Interviewer: The target is a bacterial FAD synthase, with this sequence: MMNNMKTVLLFGTFDFLHSGHIFTFEEAKKLGDVLVVSVARDIAIETIKGKKPLHSEEERLALVNHINIVEDAFLGDEKLGVYSFFEKFFPDIIALGYDQDALKEDVETFIVEHKYMTKCVTLPAYKNGETTSSKIKESLAL

The starting design is a 66-residue minibinder: MSLKERLHEKAKGQAPQYKAEAAEQLGEVIKARREGASKETVERLERQLTRINQSVANLEKEIAEN

In silico complex, binder last:
């Protein structure tokens, strides 16, 4: 039943892909039938974290598009809080990482203000959050 | 079936839900005005109505384009 298809949108930076990211994709995919990924733009990440990712947004997008359980991926907005993907489709679920509480609160507020029917779900942590891009960069003395 | 085709069919299923929500929101605006709600409350409800009407328009555009 095509109109019963459950779509999941996953937000993330996905810098320097590792097993924690694969776990995240797998957990998000379990929530529905179609997994679509929004890859954060360099400028959005610089606004939040004060520094650029290791890989460019185009490199990060290209790598995510090669993950076989990811049906499609796209670059997010340059400005925080815009969520322009809602102009194109209405995901059933937005999946967010265990460490993205601020983003979850912001998008939930946006959903309520716009009367969307999308629900947000927090994904479990991989190995209690010990495998992250930041920790990998640190171990490589980068 | 392509993701585009699947999303197009999903839009057809979503449209009745968003249209029903738009009608419910209009009722909330009318009720708030009738009951003398604050200007701030009425304006907030009206902004939400504008947003869901735009969502309905976007769904109808998607349905019509394919």
């Amino acid at each position: 039943m095509m109109n019963n298809m459950k779509t999941v949108l996953l937000f993330g930076t996905f810098d320097f892909l590792h097993s924690g990211h694969i776990f995240t994709f797998e957990e998000a995919k379990k929530l529905g039938d179609v997994l679509v990924v929004s890859v954060a733009r360099d400028i959005a990440i610089e606004t939040i974290k004060g520094k650029k990712p290791l890989h460019s947004e185009e490199e990060r997008l290209a790598l995510v598009n090669h993950i076989n359980i990811v049906e499609d991926a796209f670059l997010g907005d340059e400005k925080l809080g815009v969520y322009s993907f809602f102009e194109k489709f209405f995901p059933d679920i937005i999946a967010l990482g265990y460490d993205q509480d601020a983003l979850k609160e912001d998008v939930e507020t946006f959903i309520v203000e716009h009367k969307y029917m999308t629900k947000c779900v927090t994904l479990p942590a991989y190995k209690n959050g010990e495998t992250t891009s930041s920790k990998i960069k640190e171990s490589l003395a980068l | 079936m392509s993701l585009k085709e699947r999303l197009h069919e999903k839009a057809k299923g979503q449209a009745p839900q968003y249209k029903a929500e738009a009608a419910e929101q209009l009722g909330e605006v009318i009720k708030a005005r009738r009951e003398g709600a604050s200007k701030e409350t009425v304006e907030r409800l009206e902004r939400q109505l504008t947003r869901i009407n735009q969502s309905v328009a976007n769904l109808e555009k998607e349905i019509a384009e394919n």

Where do they meet?

Designer: Two binder helices lie across a site made largely of target loops. Helix 1 runs from the target's M5, E71 and D72, past F90 and D92, to K115, Y116 and M117. Helix 2 meets the target's F90, H114 and K115. However plausible, all structures and binding effects here are computed, not measured.

Interviewer: Is the binder substitution R51Y bad news for binding?

Designer: No, good news: predicted binding rises sharply. On helix 2, the arginine rests against the target's H114, while tyrosine reaches both E113 and H114. The binder's Q25 also gains a hydrogen bond to target K115. A flat ring probably suits this end of the target helix better than a flexible, charged chain. This variant becomes the parent, the design that edits build on.

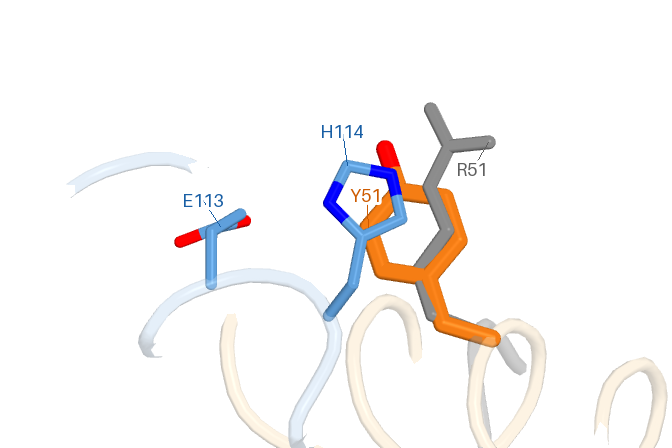
R51Y beside target E113 and H114, with the old side chain gray, the new one orange and target residues blue. Throughout, dashed lines are the polar contacts of just the one model drawn; the discussion ignores those that don't recur across predictions.

Interviewer: Is it a worse binder than the parent after Y18S?

Designer: Yes, it is predicted to bind far worse. Y18, on helix 1, lies against the target's F90, Y116 and M117 and hydrogen-bonds to the M117 backbone. With serine, no reliable binding arrangement emerges. It keeps a hydroxyl but presumably lacks the reach and surface to do either job.

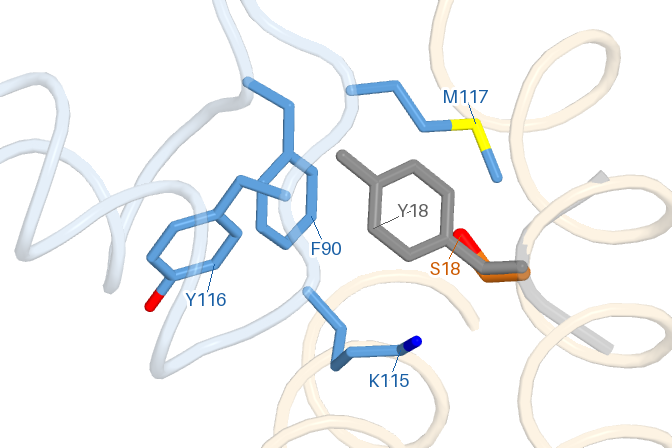
Y18S laid onto the parent's pose, with target F90, K115, Y116 and M117.

Interviewer: Say whether L3K with R6W raises binding.

Designer: It doesn't; the pair lowers predicted binding. Early in helix 1, L3 touches the target's E71 and D72, whereas lysine finds no lasting partner. Tryptophan gives up R6's salt bridge to E71, still touches M5 and E71, and spreads onto T7, V34, V36 and F89. The wider contact brings no net benefit, though neither substitution can be blamed separately.

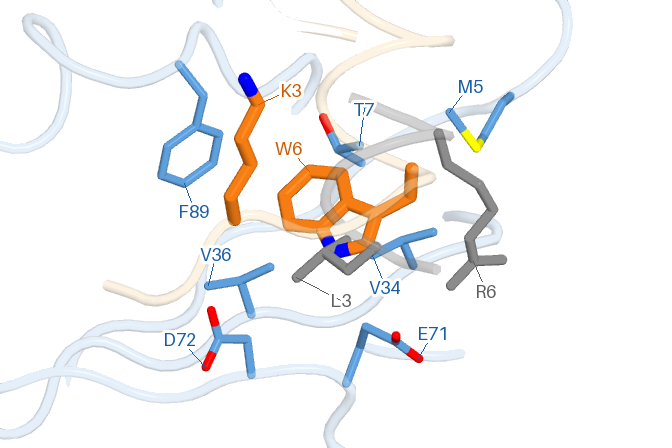
R6W and L3K with target M5, T7, V34, V36, E71, D72 and F89.

Interviewer: Explain briefly how R6A with Y51L changes binding.

Designer: Together they erode modelled binding severely. Alanine keeps contact with target M5 but loses the E71 salt bridge. Leucine still meets target E113 and H114, without an aromatic face. Either loss could matter, or both.

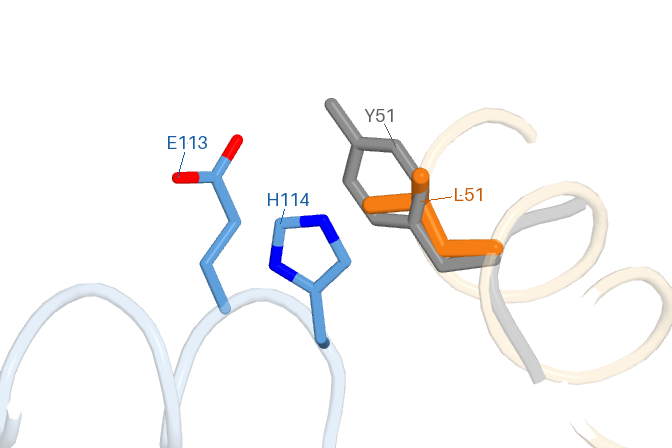
Y51L with target E113 and H114.

Interviewer: Does S55F weaken binding?

Designer: Yes, drastically, in the prediction. This small helix 2 serine sits against the target's F90, and the phenylalanine variant cannot be placed with confidence. The likely reason is too little room for a ring.

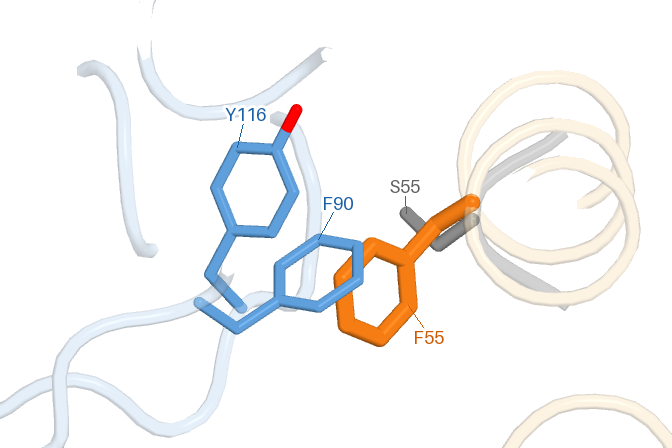
S55F laid onto the parent's pose, with target F90 and Y116.

Interviewer: Frankly, is L59I bad news?

Designer: Yes, predicted binding suffers. Both side chains reach target F90 from helix 2. Elsewhere, the binder's K10 picks up target T7, while Q25 loses its hydrogen bond to K115. Isoleucine branches nearer the backbone and may fit less well, but the contacts don't settle it.

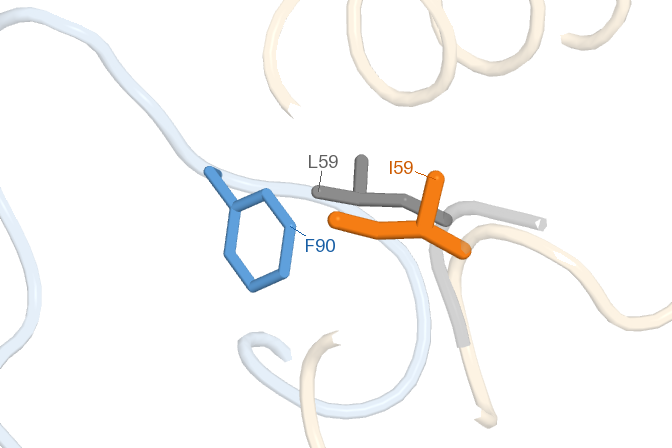
L59I with target F90.

Interviewer: Does Y51W make a worse binder than the parent?

Designer: Yes, it is expected to bind worse. Tryptophan touches the target's E113 and H114 just as tyrosine does, so the contacts offer no explanation. Perhaps the double ring is too bulky to sit as comfortably.

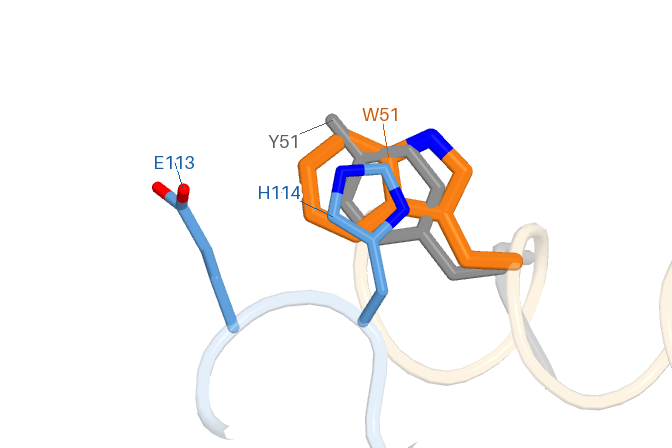
Y51W with target E113 and H114.

Interviewer: Tell me whether Q14F raises binding.

Designer: It doesn't; computed binding falls steeply. Q14, on helix 1, hydrogen-bonds to the backbone of target F90. Phenylalanine's side chain cannot make that bond, and the variant has no dependable pose. Added bulk may compound the loss.

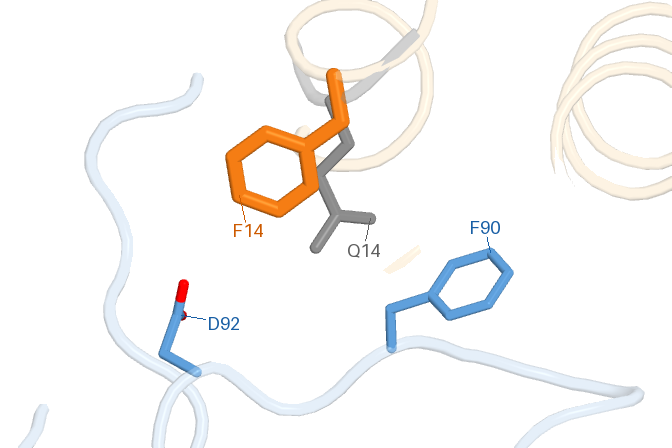
Q14F laid onto the parent's pose, with target F90 and D92.

Interviewer: How does N58I change binding?

Designer: It boosts predicted binding. The asparagine on helix 2 only grazes the target's F86 and E87, whereas isoleucine settles against E87 and F90. More nonpolar cover for that phenylalanine seems to outweigh losing the bond from binder Q25 to K115. I58 joins Y51 in the parent.

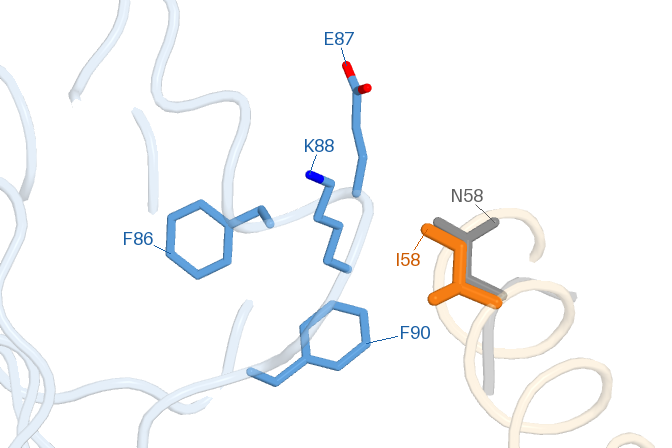
N58I with target F86, E87, K88 and F90.

Interviewer: Does R6I weaken binding?

Designer: No, it is predicted to strengthen it. Isoleucine gives up the salt bridge to target E71, keeps M5 and adds V34. Nearby, the binder's L3 now reaches target V36, and its L7 reaches F89. A compact hydrophobic cluster is apparently worth more here than the charge pair. I6 is carried forward.

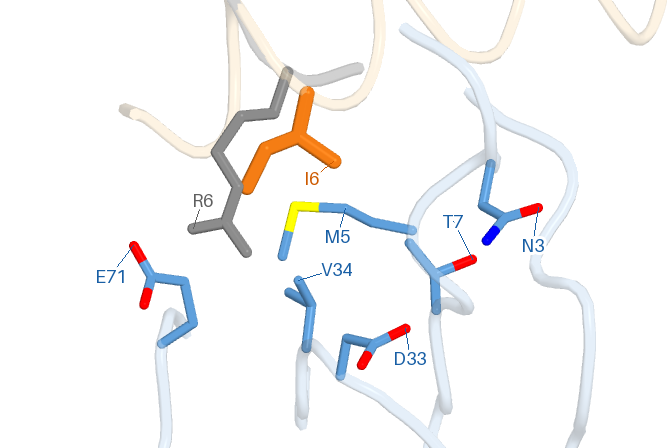
R6I with target N3, M5, T7, D33, V34 and E71.

Interviewer: Is R44Y bad news for binding?

Designer: No, it's neutral news: modelled binding hardly moves. R44, on helix 2, has no stable partner, and tyrosine merely brushes the target's V112 and E113. The position seems too peripheral for the ring to help. The parent keeps arginine.

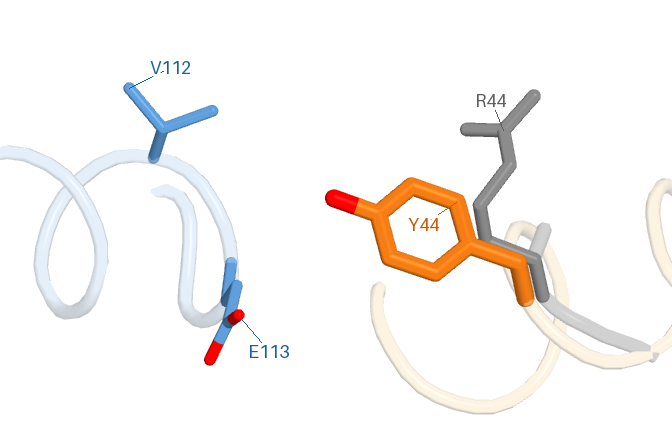
R44Y with target V112 and E113.

Interviewer: Is the binder worse than its parent after Q48R?

Designer: Yes, it is predicted to bind worse. Both residues lie against target K115 from helix 2, but glutamine hydrogen-bonds to the E113 backbone, while arginine forms a salt bridge with its side chain. The binder's E21 also loses touch with target M117. The backbone bond may position the helix more precisely than two flexible charged chains can.

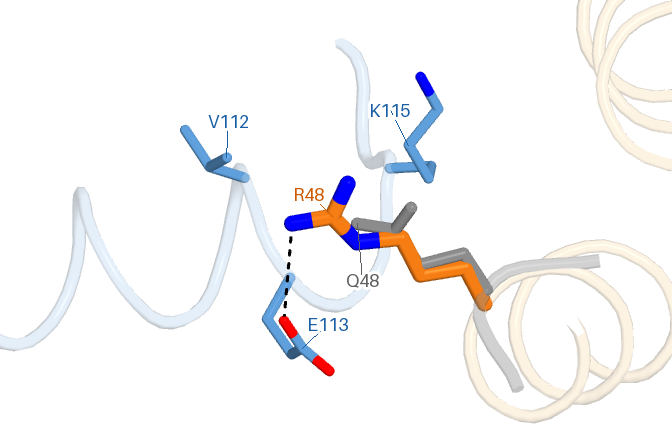
Q48R with target V112, E113 and K115.

Interviewer: Say whether Q17V raises binding.

Designer: It doesn't; it lowers expected binding. Either residue meets target M117 from helix 1, and the binder's M1 and K10 even gain contacts with target M2 and N3. That leaves the drop unexplained, though valine's poor helix-forming tendency could contribute.

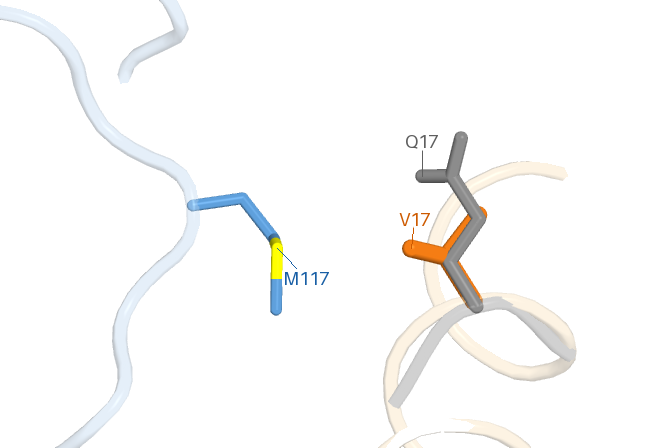
Q17V with target M117.

Interviewer: How do G13V and E21L together change binding?

Designer: They boost it, by the prediction. Both are on helix 1. Glycine makes no consistent contact, while valine rests on the target's N3 and N4, and the binder's K10 gains a hydrogen bond to N4. Leucine loses E21's salt bridge to target K115 but stays against K115 and M117, whose chains offer nonpolar surface. The credit can't be divided, and both enter the parent.

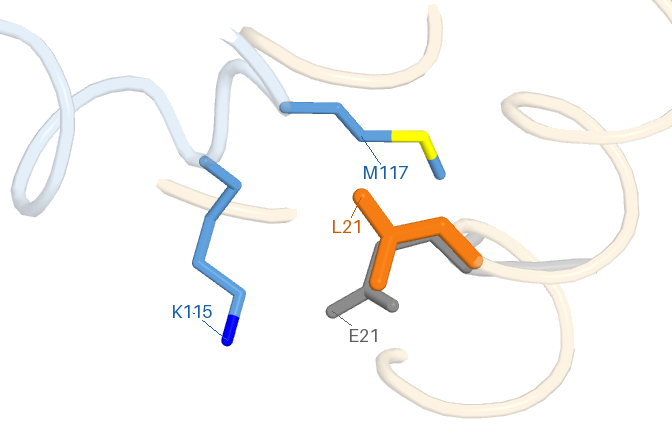
E21L with target K115 and M117.

Interviewer: Does Y51Q weaken binding?

Designer: Yes, it is predicted to. Glutamine keeps target H114 but lets go of E113. New contacts from the binder's Y18 to F90 and Q25 to K115 don't compensate. As with arginine, the missing ring is a plausible cause.

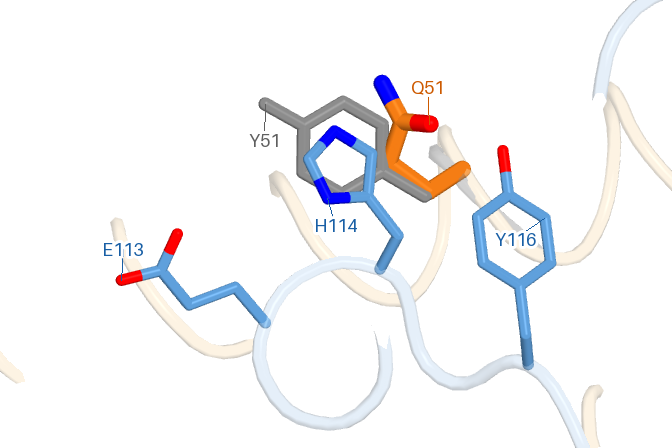
Y51Q with target E113, H114 and Y116.

Interviewer: And is Y51H bad news?

Designer: No, it's neutral: computed binding is about the same. Histidine also touches only H114, and the binder's Q48 loses its bond to the target's E113 backbone. So reaching E113 isn't essential, and a single aromatic ring may be what counts. The parent keeps tyrosine.

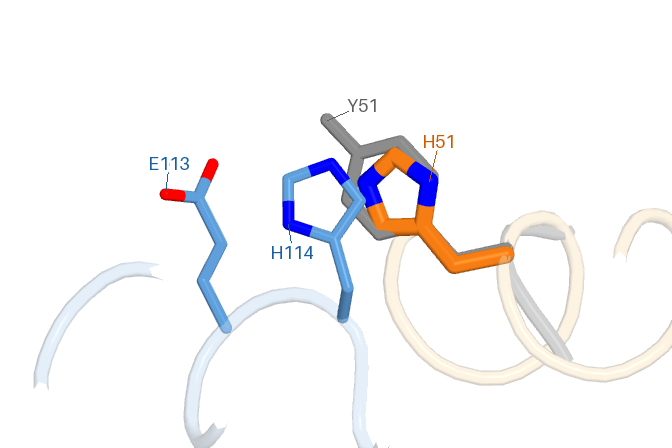
Y51H with target E113 and H114.

Interviewer: Which design comes out best overall?

Designer: The one carrying R6I, G13V, E21L, R51Y and N58I. It is predicted to bind far better than the start, with a confidently modelled interface. Its sequence is: MSLKEILHEKAKVQAPQYKALAAEQLGEVIKARREGASKETVERLERQLTYINQSVAILEKEIAEN

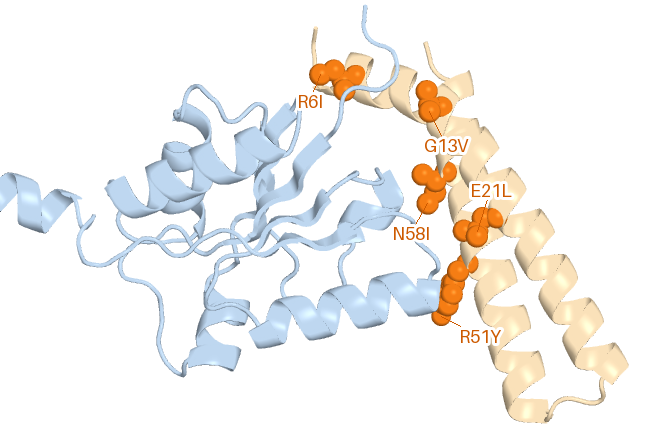
The whole final complex, with the target pale blue, the binder pale orange and side chains that differ from the start as orange spheres.

Interviewer: What does this target want from a binder?

Designer: The predictions favor surrounding the target's F90 with a small residue at binder position 55, isoleucine at 58 and leucine at 59. They also favor side chains that hydrogen-bond to the target's backbone: Q14 to F90, Y18 to M117, and Q48 to V112 and E113. Position 51 does best with a single aromatic ring, tyrosine or histidine, against target H114, and position 6 with isoleucine against M5 and V34. The binder's V13 and L21 are supported as a pair.

They argue against bulk at 55, phenylalanine at 14, shrinking Y18, valine at 17, isoleucine at 59, and tryptophan or a flexible polar chain at 51. Nor do they reward salt bridges for their own sake: at both 6 and 48, a well-fitting neutral side chain is predicted to bind better than an arginine paired with a target glutamate.